Shaping a minibinder against a DNA repair methyltransferase

The target was a methylated-DNA--[protein]-cysteine S-methyltransferase from Bacteroidota, and the starting design was a helical minibinder of 78 residues. Nothing here was measured in the laboratory: all structures and binding effects are computational predictions.

Target sequence: MEIICQKTIQTPLGEMIACAADQGICLLEFTDRKNIEKQFKSLSKVLNAEIVEKKHPHFIQLEKELKEYFEGKRQRFDVPLFTTGTEFQEKVWQLLCEIPMGEIRTYKQQSEFLGNPKAIRAVGTANGINKIAILIPCHRVIGSNGELVGYAGGTWRKQKLLELEKAILF

Starting binder sequence: SPHEEMIRIAEEAIEAYAAGDLAGVFEALKRLYRLDIKYGGADPRLRRLMIEALELIKAGDPRAREVLEEIYRYVKSQ

The two are predicted to dock like this:
Amino acid sequence: MEIICQKTIQTPLGEMIACAADQGICLLEFTDRKNIEKQFKSLSKVLNAEIVEKKHPHFIQLEKELKEYFEGKRQRFDVPLFTTGTEFQEKVWQLLCEIPMGEIRTYKQQSEFLGNPKAIRAVGTANGINKIAILIPCHRVIGSNGELVGYAGGTWRKQKLLELEKAILF
Amino acid sequence: SPHEEMIRIAEEAIEAYAAGDLAGVFEALKRLYRLDIKYGGADPRLRRLMIEALELIKAGDPRAREVLEEIYRYVKSQ
Repeated sequence: MEIICQKTIQTPLGEMIACAADQGICLLEFTDRKNIEKQFKSLSKVLNAEIVEKKHPHFIQLEKELKEYFEGKRQRFDVPLFTTGTEFQEKVWQLLCEIPMGEIRTYKQQSEFLGNPKAIRAVGTANGINKIAILIPCHRVIGSNGELVGYAGGTWRKQKLLELEKAILF
Repeated sequence: SPHEEMIRIAEEAIEAYAAGDLAGVFEALKRLYRLDIKYGGADPRLRRLMIEALELIKAGDPRAREVLEEIYRYVKSQ
């Protein structure tokens, strides 16, 4: 049975909890996220792991990079990530990571980049189950009319993240 | 067409600014932003120009006019 470390992290947008395996950060979520218990169960089951409060070098790097991000001094994250999804989910999350800070995409554009323009709903679902908020930037995907649609951490946080990144005007 | 409408809206923003109608500038840029997301591919350069224009307007900086004209030329060239 594997051990996954966890730590609570304070941010300007609220309290977050992070999980790390040796491969990288595998969870970063706002603690008031809807269905956060489901994300923990999924992580623990997929990795066959016990989650324990414990230090990890990845948390030191994560906290430094998040601080720099919220201060507007960092545009890219270097901390390793460790995702555990289906082949489709991994493709969606990889495409999300390709959206630069200050840019946005629509759900339609994301499905087109996947090579399956009919996959809009499935892309939205994969975005919603992303376990690594901010670092996998699902907040950078919006509706075709500029609507924020949804965000597991709340649309008010999605708005604030996009404002910080100078990705939206209104 | 959406592109022709975006050109007209960019021109409306310039006209509103010249008339001292800052609320009209804001509304024109809001419409242009939404059309760009829907039809224009969510263009980051256009979005950056619109942010710059709004910041200059907020500061009372007369260079806002030049940025609004750059928005018009950019939209038209697409």

The starting design faced a site made mostly of loops, using its second and third helices and the loop between them. Below, residues numbered above 100 belong to the target, and all others to the binder.

From helix 2, Phe26 and Lys30 rested against the target's final residue, Phe170, while Tyr33 lay across Ile168, Leu169 and Phe170. Ile37 reached Ile104, Ile142, Ser144 and Gly146. In the binder's loop, the backbone of Gly41 formed a hydrogen bond to Gln109, and Ala42 touched Ile104. From helix 3, Pro44 met Glu103, and Arg47 lay against Ile104 and Leu169 while hydrogen bonding to the backbone of Gly102 and Ala167. Met50, Ile51 and Leu54 gathered around Leu169, with Ile51 also reaching Lys166 and Leu54 reaching Phe170.

1. The first variant had tyrosine in place of Arg34 and glutamine in place of Met50, and it was a better predicted binder than the starting design. On helix 2, Arg34 had only grazed the target's Asn145, whereas the tyrosine lay against Asn145, Gly146 and Phe170. On helix 3, Gln50 kept the contact that methionine had made with Leu169. A flat aromatic ring suits the exposed backbone around a glycine and can also meet another ring, so tyrosine plausibly helped, although its effect was not isolated. Both mutations were carried forward.

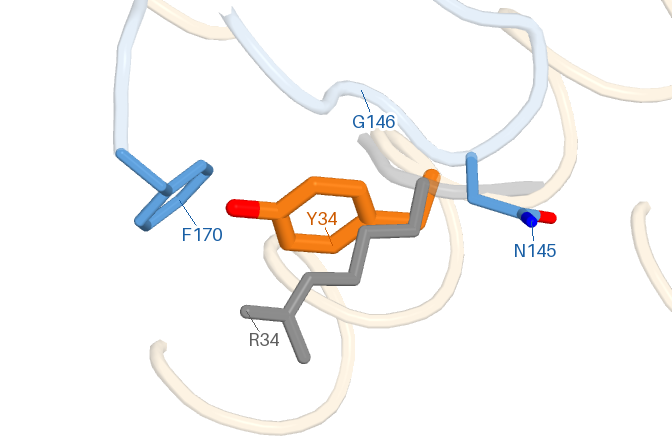
Tyrosine in place of Arg34 beside Asn145, Gly146 and Phe170, with the old side chain gray, the new one orange and the target's residues blue. Dashes in these pictures mark polar contacts in a single prediction; the discussion ignores those that don't recur across predictions.

2. With isoleucine in place of Lys30 and threonine in place of Ile37, the variant was predicted to bind far more weakly than the best design so far. Lys30 had leaned on the target's Phe170, and Ile37 had fitted against Ile104, Ile142 and Gly146. The variant could not be placed reliably on the target, so its own contacts were unknown. Threonine is smaller and more polar than isoleucine and may have covered that nonpolar patch poorly, while isoleucine lacks lysine's reach and charge. Neither mutation was kept.

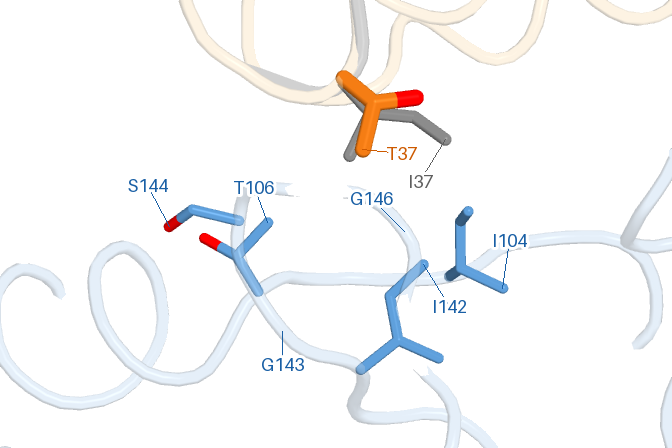
Threonine in place of Ile37, with the variant laid onto the earlier design's pose, near Ile104, Thr106, Ile142 and Gly143 to Gly146.

3. Arginine in place of Leu29, together with proline in place of Gly41, was expected to reduce affinity sharply. Leu29 on helix 2 had scarcely met the target's Phe170, and the backbone of Gly41 had hydrogen bonded to Gln109. No dependable complex emerged. Proline restricts the backbone and has no amide hydrogen, so it may have distorted the loop, and a charge at position 29 could have disturbed the binder's own packing. The pair was discarded.

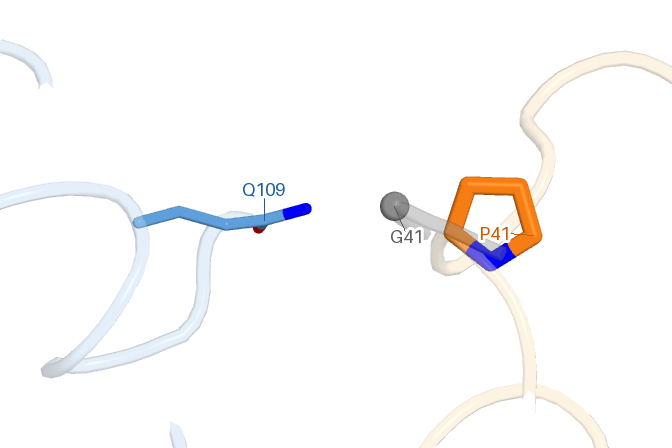
Proline in place of Gly41, shown with the target's Gln109.

4. Next came glutamine in place of both Tyr33 and Pro44, which gave a much poorer predicted binder. The ring of Tyr33 had spanned the target's Ile168, Leu169 and Phe170, and Pro44, at the start of helix 3, had rested on Glu103. The variant's binding mode was too uncertain to interpret. Losing a broad ring from a hydrophobic surface is a likely cause, though the loss of proline's rigidity may also have mattered. The design from variant 1 stood.

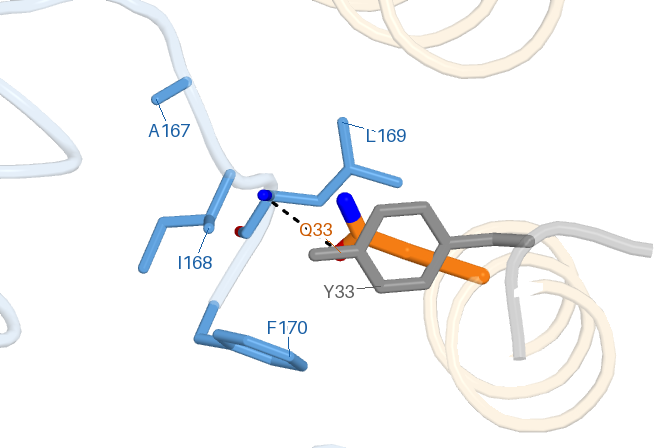
Glutamine in place of Tyr33, next to the target's Ala167, Ile168, Leu169 and Phe170.

5. Arginine in place of Lys30 and phenylalanine in place of Ile51 were together predicted to stabilize the complex. Arg30 lay against the target's Phe170, as lysine had. In the best design so far, Ile51 had touched only Leu169, and the phenylalanine extended to Lys166 as well. Lysine has a long hydrocarbon stem on which a ring can rest, and arginine's flat charged end pairs well with aromatic rings, so either mutation could have contributed. This variant became the best design so far.

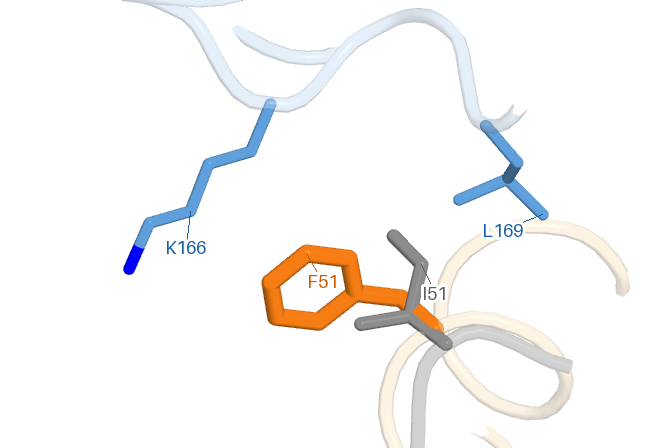
Phenylalanine in place of Ile51, alongside the target's Lys166 and Leu169.

6. A variant with glycine in place of Ala42 and arginine in place of Phe51 was predicted to bind more weakly. Arg51 retained the contacts with the target's Lys166 and Leu169 and added hydrogen bonds to the backbone of Lys166 and Ile168. Gly42, having no side chain, almost lost touch with Ile104. Elsewhere, the binder's Lys38 traded its hydrogen bond to Asn145 for one between its own backbone and that of Ser144. Gly41 lost its bond to Gln109, and Arg47 came away from Ile104. The new hydrogen bonds apparently did not make up for these losses, and both mutations were dropped.

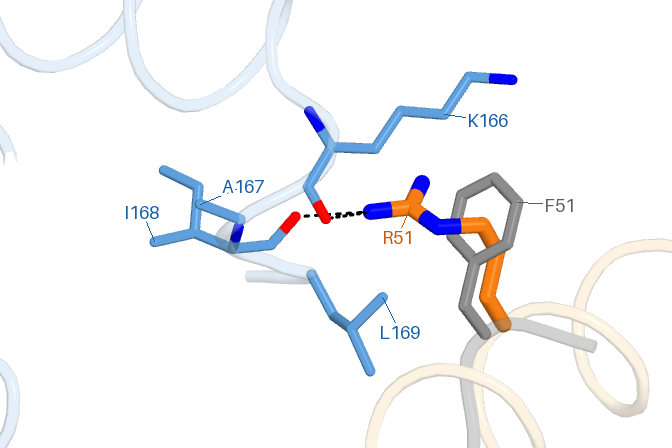
Arginine in place of Phe51, with the target's Lys166, Ala167, Ile168 and Leu169.

7. Glutamine in place of Arg30, combined with alanine in place of Gly41, was predicted to destabilize the complex greatly. Yet Gln30 still met the target's Phe170, and Ala41 preserved the backbone hydrogen bond to Gln109. The one contact lost was between the binder's Ala42 and Ile104, which hardly explains so large a decline. Removing the positive charge at position 30 or subtly shifting the loop may have played a part. The design from variant 5 was retained.

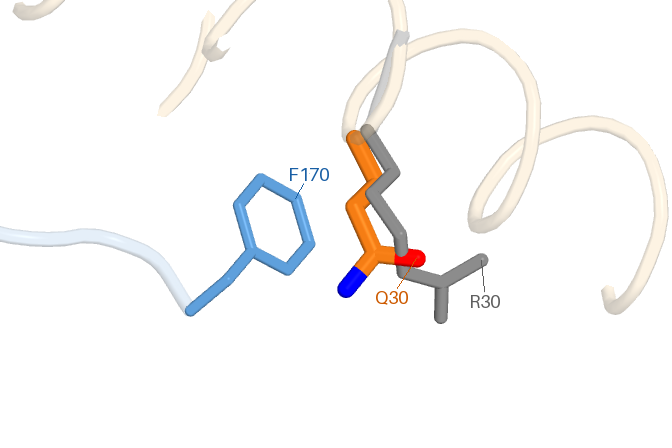
Glutamine in place of Arg30, beside the target's Phe170.

8. Putting valine in place of Arg30 and methionine in place of Gln50 produced a far poorer predicted binder. Arg30 had contacted the target's Phe170 and Gln50 its Leu169, but the variant settled into no trustworthy position. Methionine had already occupied position 50 in the starting design, which casts more suspicion on valine without proving the case. Valine is short, uncharged and poor at forming helices. Neither mutation went forward.

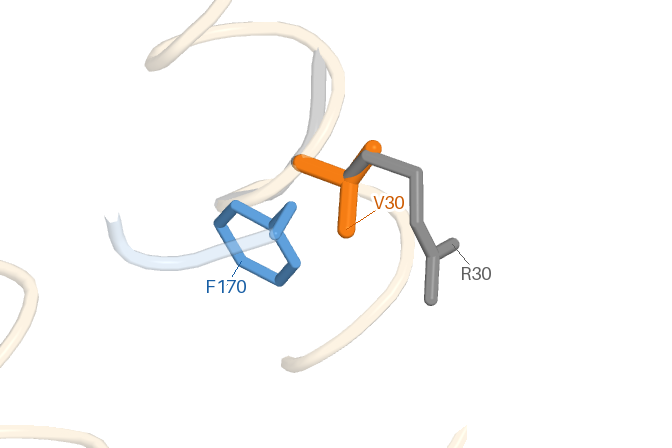
Valine in place of Arg30 near Phe170, with the variant laid onto the earlier design's pose.

9. With serine in place of Gly41 and valine in place of Ala42, the variant was predicted to bind more tightly. Ser41 gave up the backbone hydrogen bond to the target's Gln109 and only brushed that residue. Where Ala42 had touched Ile104, valine instead nestled against Arg105, Gln109 and Phe113. The binder's Arg47 also lost its hydrogen bond to the backbone of Ala167. The larger nonpolar side chain, meeting a ring and the stems of polar residues, may have outweighed the lost bonds, though serine could also have helped shape the loop. Both mutations joined the best design so far.

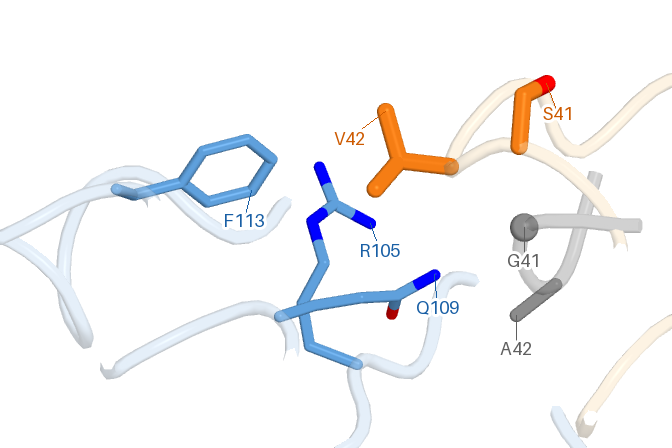
Valine in place of Ala42 and serine in place of Gly41 near Arg105, Gln109 and Phe113, with the old binder laid onto the new pose.

10. Histidine in place of Lys38 and methionine in place of Arg47 were expected to reduce affinity severely. Lys38 on helix 2 had hydrogen bonded to the target's Asn145, and Arg47 on helix 3 had lain along Ile104. The prediction offered no credible arrangement for the variant. Histidine may have been too short to reach Asn145, and methionine keeps a long nonpolar chain but lacks arginine's charge and hydrogen bond donors. Both mutations were set aside.

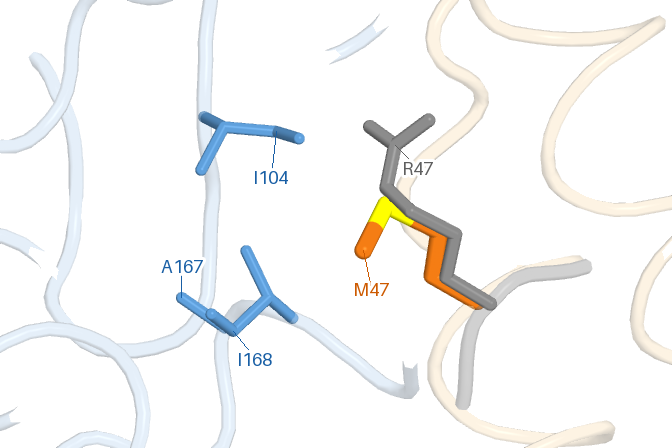
Methionine in place of Arg47, among the target's Ile104, Ala167 and Ile168.

11. The variant with arginine in place of Tyr34 and isoleucine in place of Pro44 was predicted to bind much more weakly. Tyr34 had covered the target's Gly146 and Phe170, and Pro44 had sat against Glu103. How the variant would dock remained unresolved. Arginine had made little contact from position 34 in the starting design, so restoring it probably sacrificed useful packing. Isoleucine may also have started helix 3 less well than proline. The design from variant 9 stayed in place.

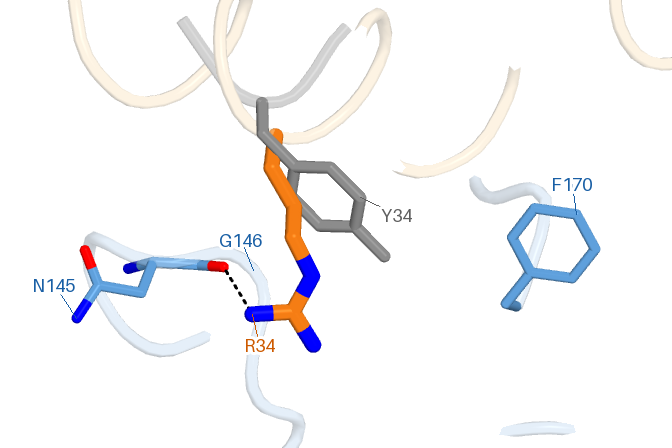
Arginine in place of Tyr34, near the target's Asn145, Gly146 and Phe170.

12. Aspartate in place of Tyr33 and asparagine in place of Ile37 made for a far poorer predicted binder. The original residues had together covered the target's Ile168, Leu169, Phe170, Ile104, Ile142 and Gly146, and no reliable complex was found without them. Small polar side chains give up favorable contact with water when buried, and these mostly hydrophobic neighbors probably offered little in return. The variant was not pursued.

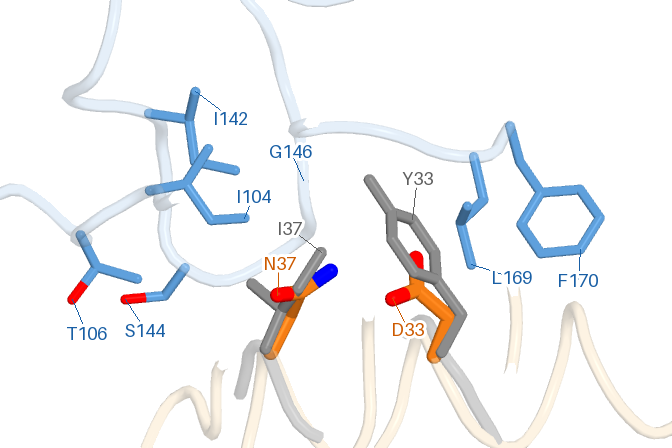
Asparagine in place of Ile37 and aspartate in place of Tyr33, with the variant laid onto the earlier design's pose, near Ile104, Ile142, Gly146, Leu169 and Phe170.

13. Pairing arginine in place of Tyr34 with valine in place of Phe51 was predicted to destabilize the complex strongly. The mutations removed one ring from the target's Gly146 and Phe170 and another from Lys166 and Leu169, and the variant's placement was uncertain. Valine probably could not span the surface that phenylalanine had covered, but the second mutation prevents separating that effect from the loss of tyrosine. Both rings were retained.

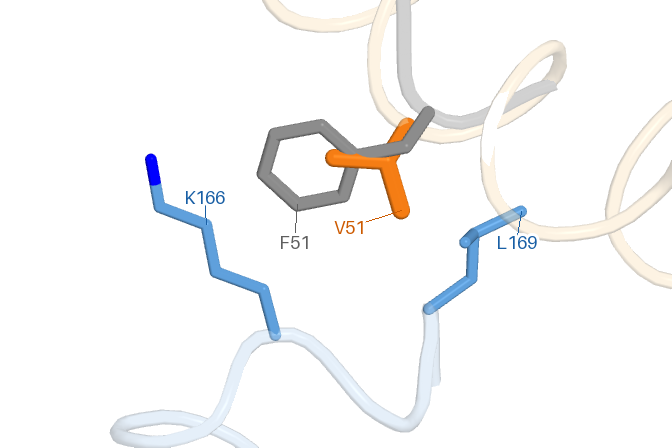
Valine in place of Phe51, shown with the target's Lys166 and Leu169.

14. For glutamine in place of Ile37 and methionine in place of Arg47, the expected result was a large reduction in affinity. Both original residues had contacted the target's Ile104, with Ile37 also meeting Ile142 and Gly146. No convincing bound structure was obtained. Glutamine is longer than threonine or asparagine, so polarity may have been the shared difficulty at position 37, although Met47 had also appeared in a much poorer predicted binder. Neither mutation was adopted.

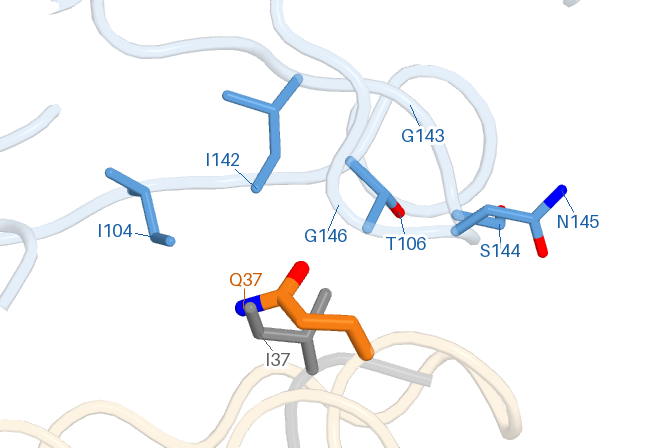
Glutamine in place of Ile37, beside the target's Ile104, Thr106 and Ile142 to Gly146.

15. With proline in place of Ser41 and glutamate in place of Phe51, the variant was predicted to bind far more weakly. Ser41 had made only marginal contact with the target's Gln109, while Phe51 had lain over Lys166 and Leu169. The variant had no well-defined position on the target. Glutamate might in principle pair with Lys166, but it would cover Leu169 poorly, and proline may again have strained the loop. The best design so far was unchanged.

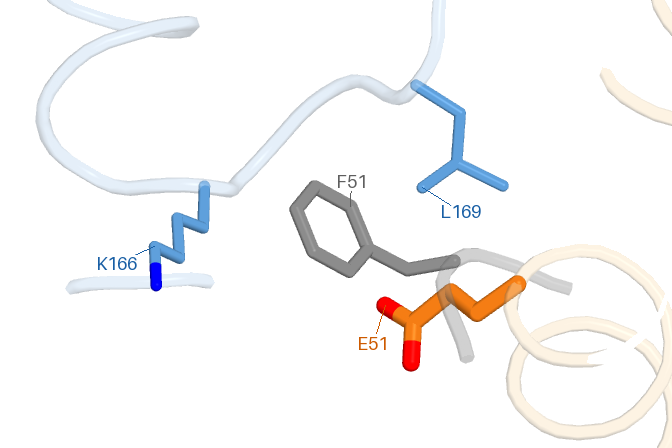
Glutamate in place of Phe51, next to the target's Lys166 and Leu169.

16. Tryptophan in place of Tyr33 and tyrosine in place of Phe51 gave a poorer predicted binder. Trp33 still touched the target's Ile168, Leu169 and Phe170, and Tyr51 still touched Lys166 and Leu169. Nearby, however, the binder's Tyr34 lost Phe170 and its Gln50 lost Leu169. The bulkier side chains may have nudged the surfaces apart, displacing their neighbors while keeping their own partners. These mutations were left out.

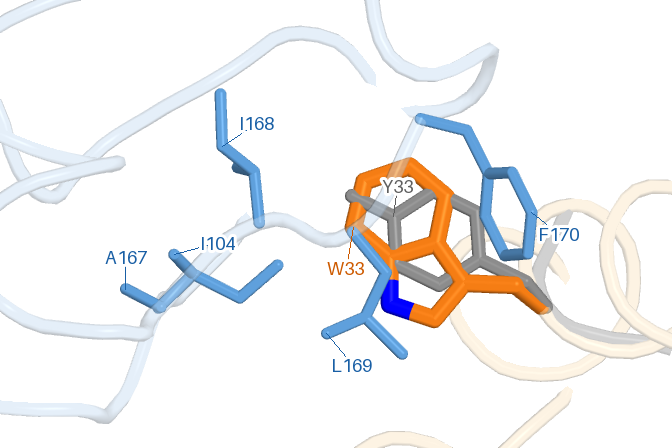
Tryptophan in place of Tyr33, with the target's Ile104, Ala167, Ile168, Leu169 and Phe170.

The best design overall was variant 9, a far better predicted binder than the starting design, with a confidently modelled interface. It differed from the start at Arg30, Tyr34, Ser41, Val42, Gln50 and Phe51.

Final binder sequence: SPHEEMIRIAEEAIEAYAAGDLAGVFEALRRLYYLDIKYGSVDPRLRRLQFEALELIKAGDPRAREVLEEIYRYVKSQ

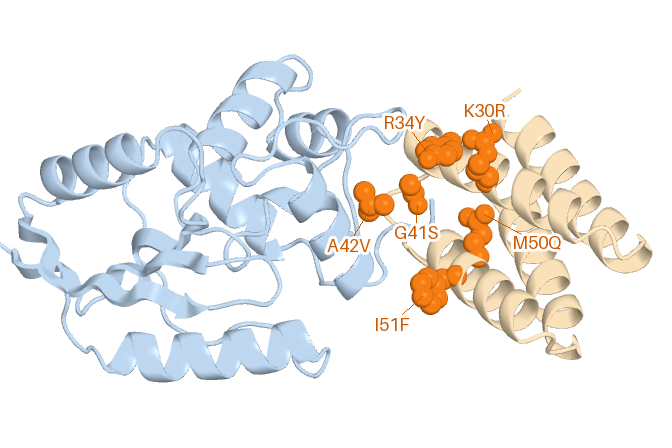
The whole final complex, with the target pale blue, the binder pale orange and the side chains that differ from the start as orange spheres.

Because mutations came in pairs, the preferences at single positions are inferences. The predictions favor close coverage of the target's hydrophobic tail, Ile168 to Phe170, by the binder's Phe26, Tyr33, Tyr34, Phe51 and Leu54, with Gln50 alongside Leu169 and a long, positively charged side chain at position 30 against Phe170. They favor a nonpolar residue such as isoleucine at position 37 for Ile104 and Ile142, and valine at position 42, following Ser41, for Arg105, Gln109 and Phe113. Around these, the favored design kept Lys38 hydrogen bonded to Asn145, Pro44 against Glu103, Arg47 against Ile104 and Arg48 in a salt bridge with Glu103.

The predictions argue against small or polar replacements for Tyr33 and Ile37, uncharged residues at position 30, proline at 41, and charged or small residues at 51. They also discourage arginine at 34, replacing Pro44 or Arg47, and enlarging the side chains at 33 and 51 together. Overall, they favor well-fitted nonpolar contact over additional hydrogen bonds or bulk alone.